# Fitting a minibinder to a nucleotidyl transferase domain

An isoleucine sat on a helix of the target, an oily side chain with an arginine and a glutamate for neighbours. It belonged to a polymerase nucleotidyl transferase domain-containing protein, and facing it was the sheet of an 88-residue minibinder.

The target sequence: MAAPVKNLTKDALSKVVTKIVEHFQPEKIILFGSHAWGEPTTYSDVDILVVMDVEGSLIRKEAEISRIARPKLVPMDIIVRTPEQIHYRLKIGDPFIQRIIREGEVLYERRVKEWVAKAEGDY

The starting binder: MDYTIETEFLDGGVLLVTVDADKPIKLSRPIKMFDEETGFEIQLKKDPDNPHRLYVLVFGDPDDDDEESIKEAKKVALKVIEKFMKSQ

Computed backbone of the complex, before any changes:
Amino acid sequence: MAAPVKNLTKDALSKVVTKIVEHFQPEKIILFGSHAWGEPTTYSDVDILVVMDVEGSLIRKEAEISRIARPKLVPMDIIVRTPEQIHYRLKIGDPFIQRIIREGEVLYERRVKEWVAKAEGDY
Amino acid sequence: MDYTIETEFLDGGVLLVTVDADKPIKLSRPIKMFDEETGFEIQLKKDPDNPHRLYVLVFGDPDDDDEESIKEAKKVALKVIEKFMKSQ
């Protein structure tokens, strides 16, 4: 009755991505860790970064997303960061965030960004 | 190391425990483990901006919302926290 974890993980990832997008409308979802750049084992964690705006506690949002989207049979770590936090961490050279952004597998990215005068802070 | 604990139940069988320590907590990566007796998944995560703060999440069965399941999750969390903080 044991199914290969890699096959189960890919199907589970698709369902996770769908649930997260439907409930939380994130900007981006990135797979990282051993499933993205390592040699996962049957019991390796699936590591997911969710980039989205958060109006409050990051850990509560992480727990909320985990409860709604985490599949029962797959150990999964979901971390949440705001776009501003990602930008800041890249700017200061955070090796953890750099690796996720550079070597992670993008599972979802919101393509439609309403154009805005976002350059108002660049002047 | 001295620390205090605050416990909060989130919907769907999730217990969040916030640990505030008097010294910086050493944790380079989140830890994930399963409690052998309950099967609960436990996650230990450091606050990204406060090195004195640790979060412990216990994921129980989302269909189990009774007080005994909650008490068991608390028991699991406290045991994990005690062991982890002793290693600091």

Every structure and outcome here came from prediction, and none was measured. Each design made substitutions in the incumbent, the best binder up to that point, and was compared with it.

## The central strands and their neighbours

The first design was Glu41Gly, on binder strand 4, where the glutamate had formed a salt bridge with target Arg70. It ranked lower, and no reliable complex emerged. Glycine offers no side chain and tends to destabilize strands, and either could have mattered.

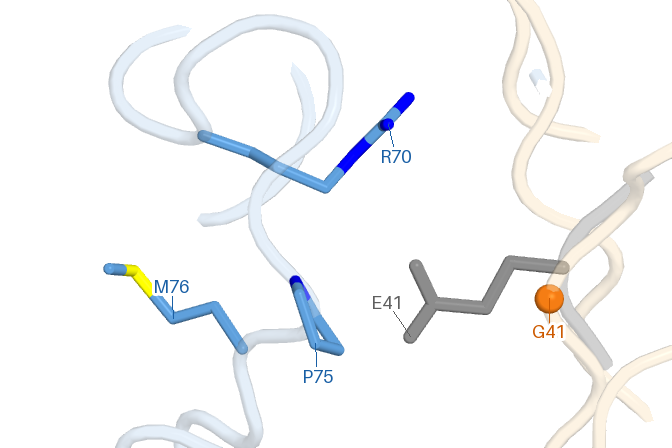
Glu41Gly beside target Arg70, Pro75 and Met76, with the old side chain in gray, the new residue in orange and the target's residues in blue. In every panel, a dashed line is a polar contact in that particular model; only those that persist from model to model count as bonds in the text.

Tyr55Leu, on strand 5, replaced a ring that lay against our isoleucine, target Ile59. This was predicted to diminish binding sharply, leaving the binder's placement uncertain. Leucine is hydrophobic too, so the breadth of the ring probably counted.

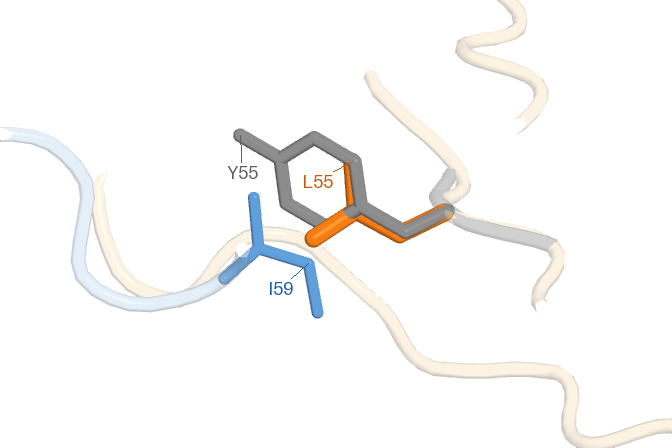
Tyr55Leu, overlaid on the incumbent's pose, with target Ile59.

Glu41Trp+Tyr55Ile changed the partners of target Arg70 and Ile59 together. The pair was computed to be unfavorable and gave no trustworthy arrangement. From this design alone, neither substitution could be blamed.

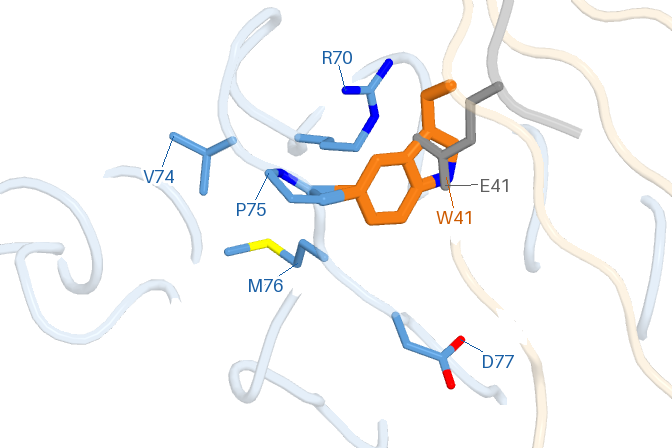
Glu41Trp with target Arg70, Val74, Pro75, Met76 and Asp77.

Next came Leu16Arg+Phe59Val. The leucine, on strand 2, had touched target Ile59, and the phenylalanine, on strand 5, target Ser66. The design ranked far lower, with no dependable docking. A charge beside the isoleucine, the loss of a ring, or both may have been responsible.

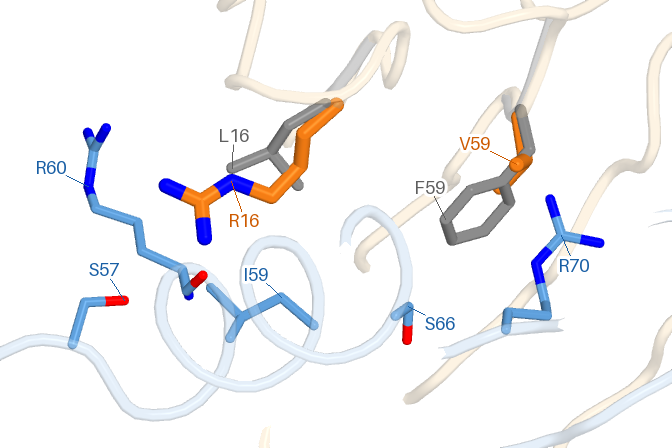
Leu16Arg+Phe59Val, overlaid on the incumbent's pose, with target Ser57, Ile59, Arg60, Ser66 and Arg70.

Lys45Tyr replaced a strand 4 lysine that bridged target Glu62 and Asp77 and hydrogen-bonded to the backbone of target Ile78. It was predicted to be strongly deleterious. The new contacts could not be established, but a neutral ring presumably could not satisfy that acidic patch.

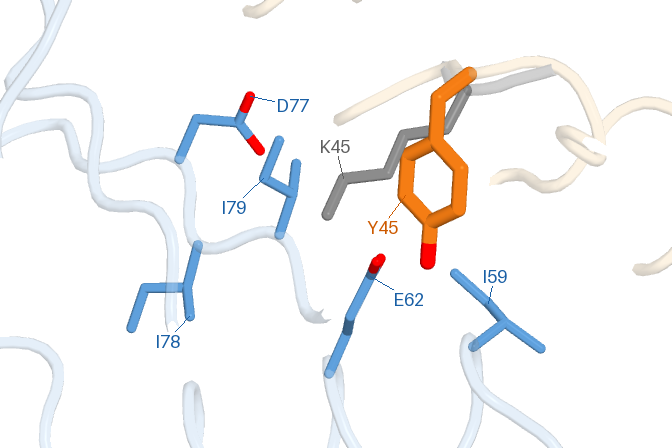
Lys45Tyr, overlaid on the incumbent's pose, with target Glu62, Asp77 and Ile78.

With Phe59Asp, the ring against target Ser66 became a short acid. The result was inferior by the score and lacked a well-defined complex. Aspartate likely covered less surface and cost more to remove from water.

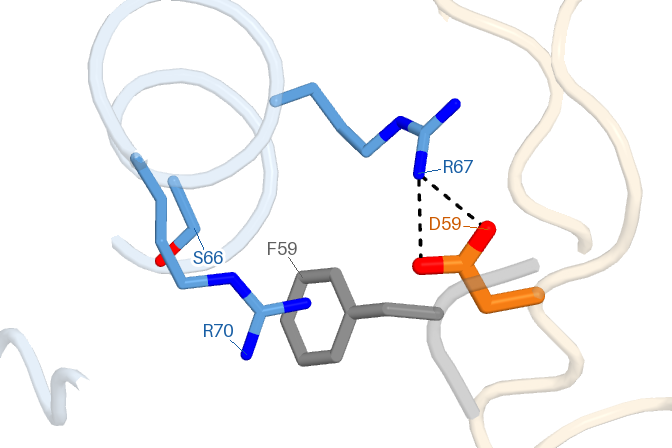
Phe59Asp with target Ser66, Arg67 and Arg70.

Val14Leu+Lys45Met enlarged a valine resting on target Arg67 and exchanged the lysine between target Glu62 and Asp77. Predicted binding diminished greatly, and the binder found no settled position. The missing charge was a plausible cause, though the two substitutions were not separated.

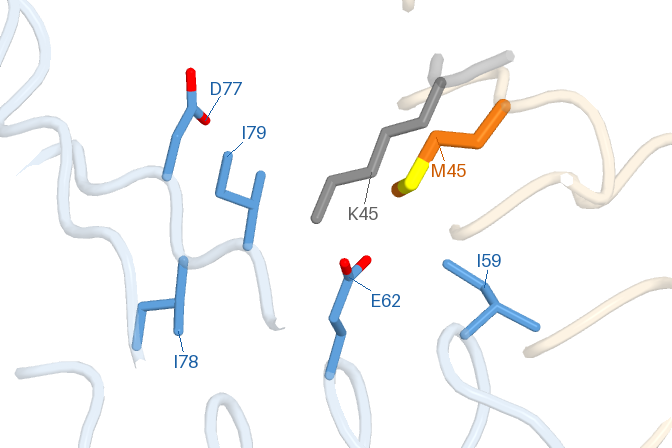
Lys45Met with target Ile59, Glu62, Asp77 and Ile78.

Tyr55Ile then appeared alone, opposite target Ile59. It ranked far lower, again without a credible complex. Like leucine, isoleucine apparently could not stand in for the ring. The milder loss with Glu41Trp+Tyr55Ile hinted that the tryptophan had offset some of the damage.

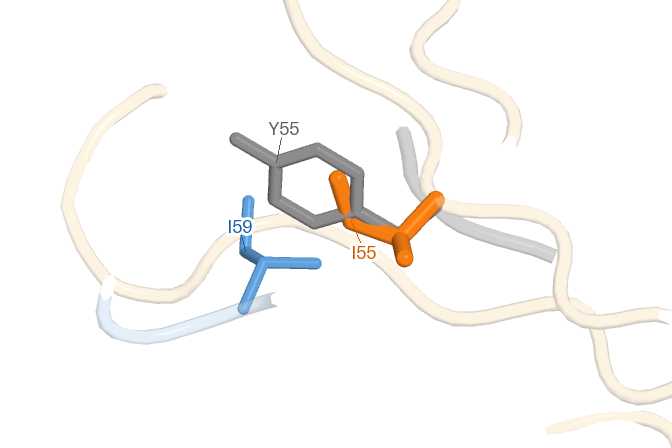
Tyr55Ile with target Ile59.

## Around the target's helical arginines

Asp11Pro+Asp61Gln removed two acids: the first, on strand 1, had grazed target Arg67, and the second, in a loop, had no lasting partner on the target. The pair was predicted to be beneficial and became the incumbent. The new residues made no more contact than the old, but binder Arg29 gained a salt bridge to target Asp47, and binder Pro30 met target Asp77. The effect was perhaps indirect, and neither substitution could take the credit alone.

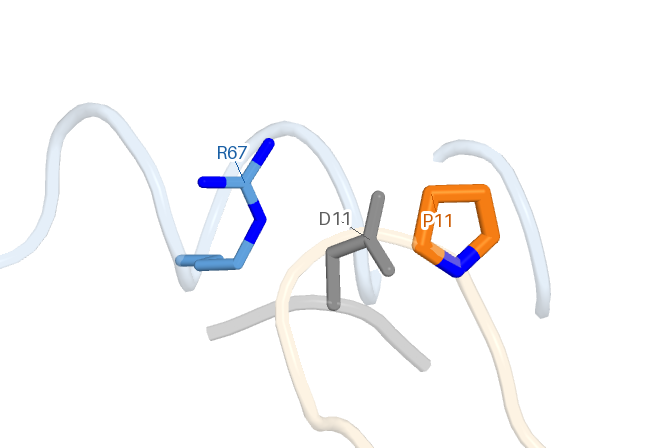
Asp11Pro with target Arg67.

Gly12Trp put a large ring in a loop where glycine had only brushed target Arg67. It ranked higher and was carried forward. The tryptophan lay across target Ala63, Glu64 and Arg67, and its backbone hydrogen-bonded to that arginine, which binder Gly60 and Pro62 also engaged. Binder Val14 lost its contact there, and target Asp77 switched its salt bridge from binder Lys45 to binder Lys32. Covering more of the helix probably outweighed those losses.

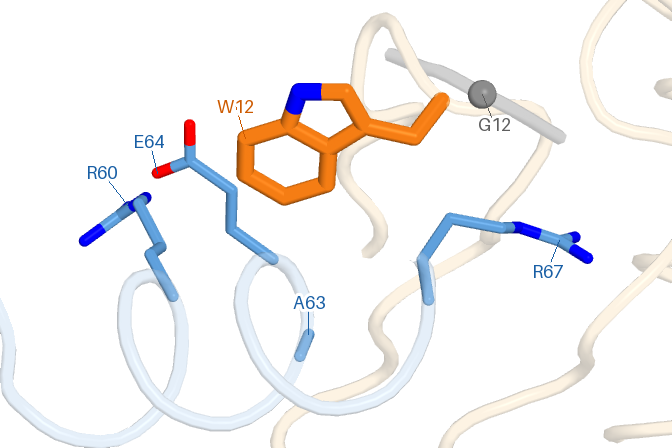
Gly12Trp with target Arg60, Ala63, Glu64 and Arg67.

On strand 1, Leu10Tyr altered a residue leaning on target Arg60. This was computed to be highly unfavorable. The tyrosine kept that contact and even added a hydrogen bond, while binder Phe59 parted from target Arg67. With other contacts gained as well, the interface did not explain so large a drop.

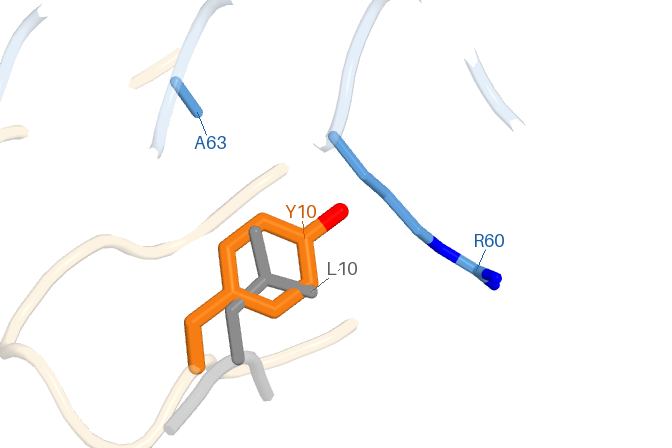
Leu10Tyr with target Arg60 and Ala63.

## Binder strand 5 and the loop beyond it

Leu57Glu introduced an acid where leucine had nestled against target Ile59 and Ala63. The design was far inferior by the score and could not be placed reliably. Burying a charge against nonpolar side chains was the likely penalty.

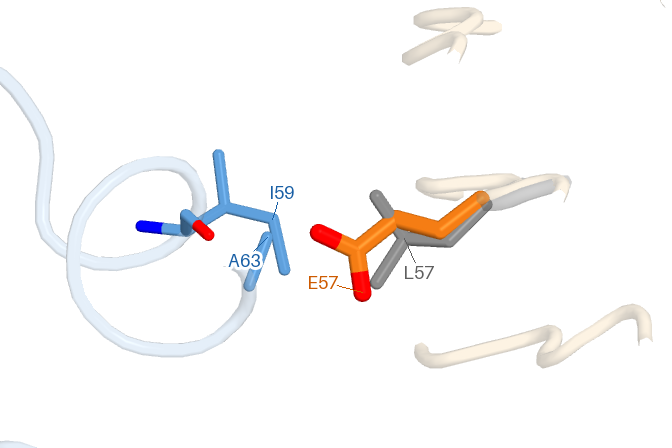
Leu57Glu, overlaid on the incumbent's pose, with target Ile59 and Ala63.

Leu57Val offered the same two target residues a shorter hydrophobic group. It ranked lower. Valine still reached target Ile59, but neither it nor binder Trp12 retained contact with target Ala63, suggesting that length mattered along with hydrophobicity.

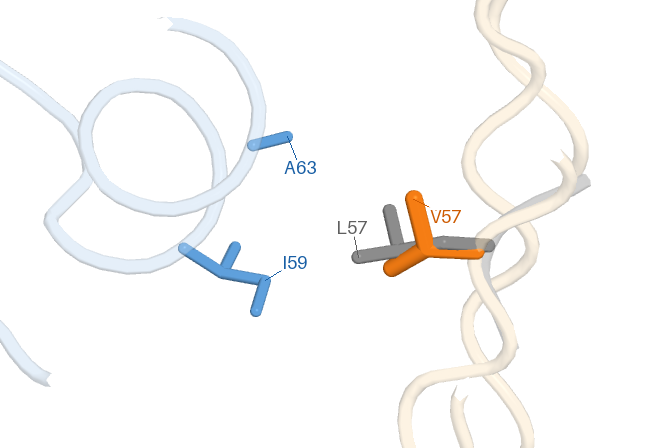
Leu57Val with target Ile59 and Ala63.

Gln61Trp changed a loop residue that by now skimmed target Arg67. It was predicted to diminish binding markedly. The tryptophan found no consistent partner, binder Trp12 lost target Ala63, and binder Phe59 lost target Ser66 and Arg67. The added bulk may have disturbed the neighbouring packing.

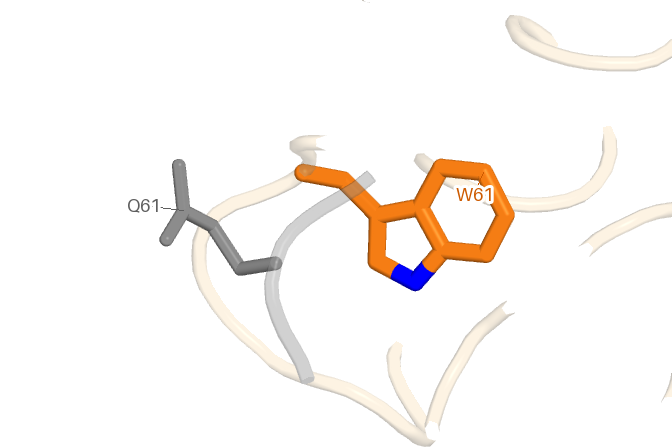
Gln61Trp, with the old binder overlaid on the new pose and no target residue near enough to draw.

## The target's strand and the adjoining helix

Glu41Tyr returned to the glutamate paired with target Arg70. It was predicted to boost binding greatly, and this design became the incumbent. The ring rested against target Arg70 and Pro75, and the tyrosine hydrogen-bonded to the backbone of target Met76. Binder Lys32 also settled against target Pro75 and Met76, trading its salt bridge with target Asp77 for one with Asp47. Packing plus a hydrogen bond seemed worth more than the old ion pair, whereas glycine had supplied none of these.

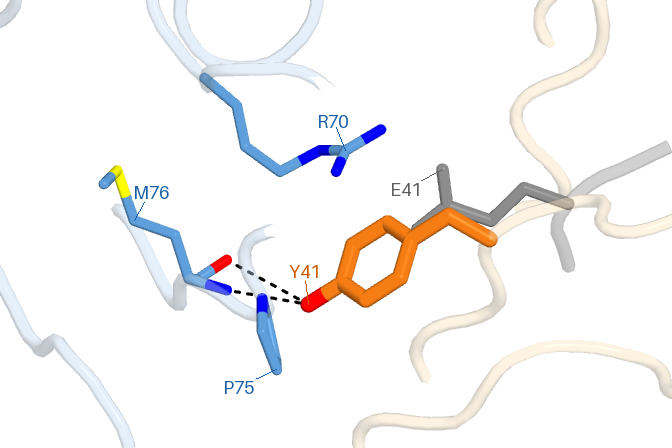
Glu41Tyr with target Arg70, Pro75 and Met76.

Leu16Asp replaced a leucine touching target Ile59 and Arg60. The design ranked far lower. Aspartate formed a salt bridge with the arginine but gave up the packing against both residues, and the new ion pair was apparently poor compensation.

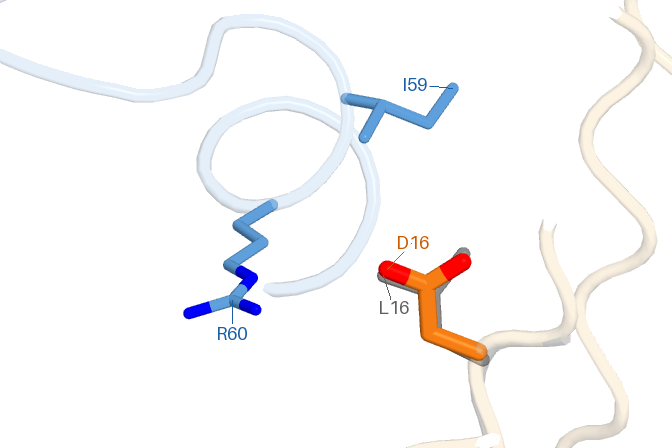
Leu16Asp with target Ile59 and Arg60.

Lys45Leu exchanged a lysine that, in this incumbent, touched target Ile59, bridged both Glu62 and Asp77, and bonded to the Ile78 backbone. The prediction was strongly deleterious. Leucine made only glancing contacts, although binder Lys32 and Gln43 picked up target Asp77. As with tyrosine and methionine, the absent amino group was the likeliest explanation.

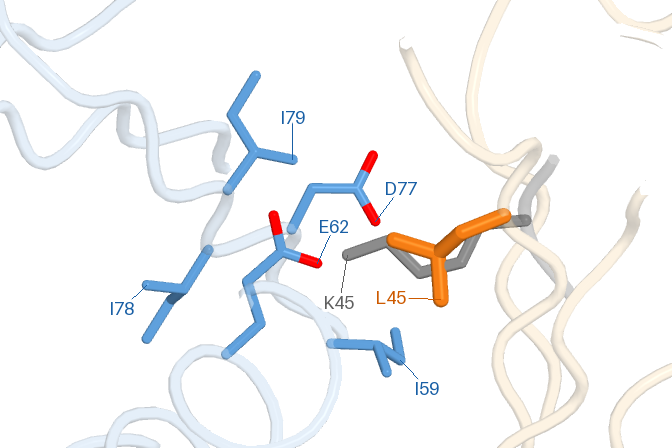
Lys45Leu with target Ile59, Glu62, Asp77, Ile78 and Ile79.

Gln43Lys added a charge on strand 4, where glutamine had hydrogen-bonded to the backbone of target Met76. It was computed to be unfavorable. The new lysine bridged target Asp77 and bonded to the target's Ile78 backbone, and binder Lys45 lost those very interactions. The two lysines probably competed for the same partners.

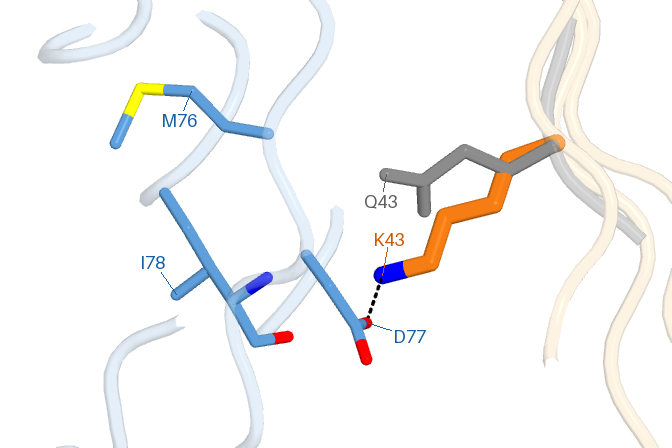
Gln43Lys with target Met76, Asp77 and Ile78.

## The whole interface

The best design overall carried Asp11Pro+Gly12Trp+Glu41Tyr+Asp61Gln. It ranked far higher than the start, and its interface was predicted with confidence.

Its sequence: MDYTIETEFLPWGVLLVTVDADKPIKLSRPIKMFDEETGFYIQLKKDPDNPHRLYVLVFGQPDDDDEESIKEAKKVALKVIEKFMKSQ

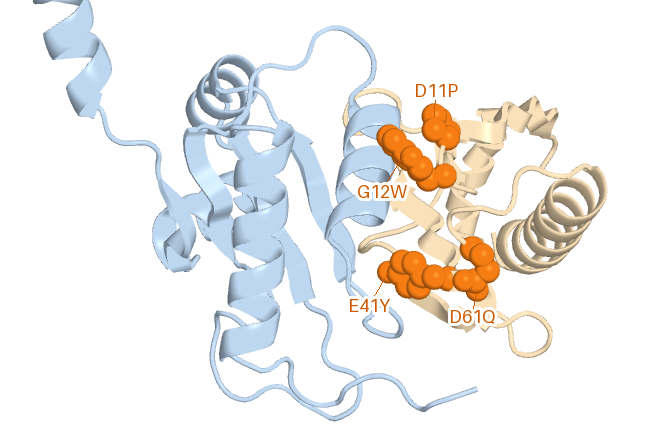
The final complex, with the target in pale blue, the binder in pale orange and the side chains that differ from the start as orange spheres.

So what did this target want? Around target Ile59, the predictions favored well-fitted nonpolar cover: leucines at binder positions 16 and 57, and tyrosine at 55. Along the same helix, they favored binder Leu10 against target Arg60, and binder Trp12 and Phe59 around target Arg67.

Along the target's strand, they favored an aromatic hydrogen-bonder at binder position 41, a neutral glutamine at 43, and a lysine at 45 to meet target Glu62 and Asp77.

They disfavored charged or smaller side chains in the nonpolar patch, bulky rings at binder positions 10 and 61, and removing binder Lys45 or crowding it with another lysine. At binder positions 16 and 43, a new salt bridge came with a lower rank, so an added contact was best judged by what it displaced.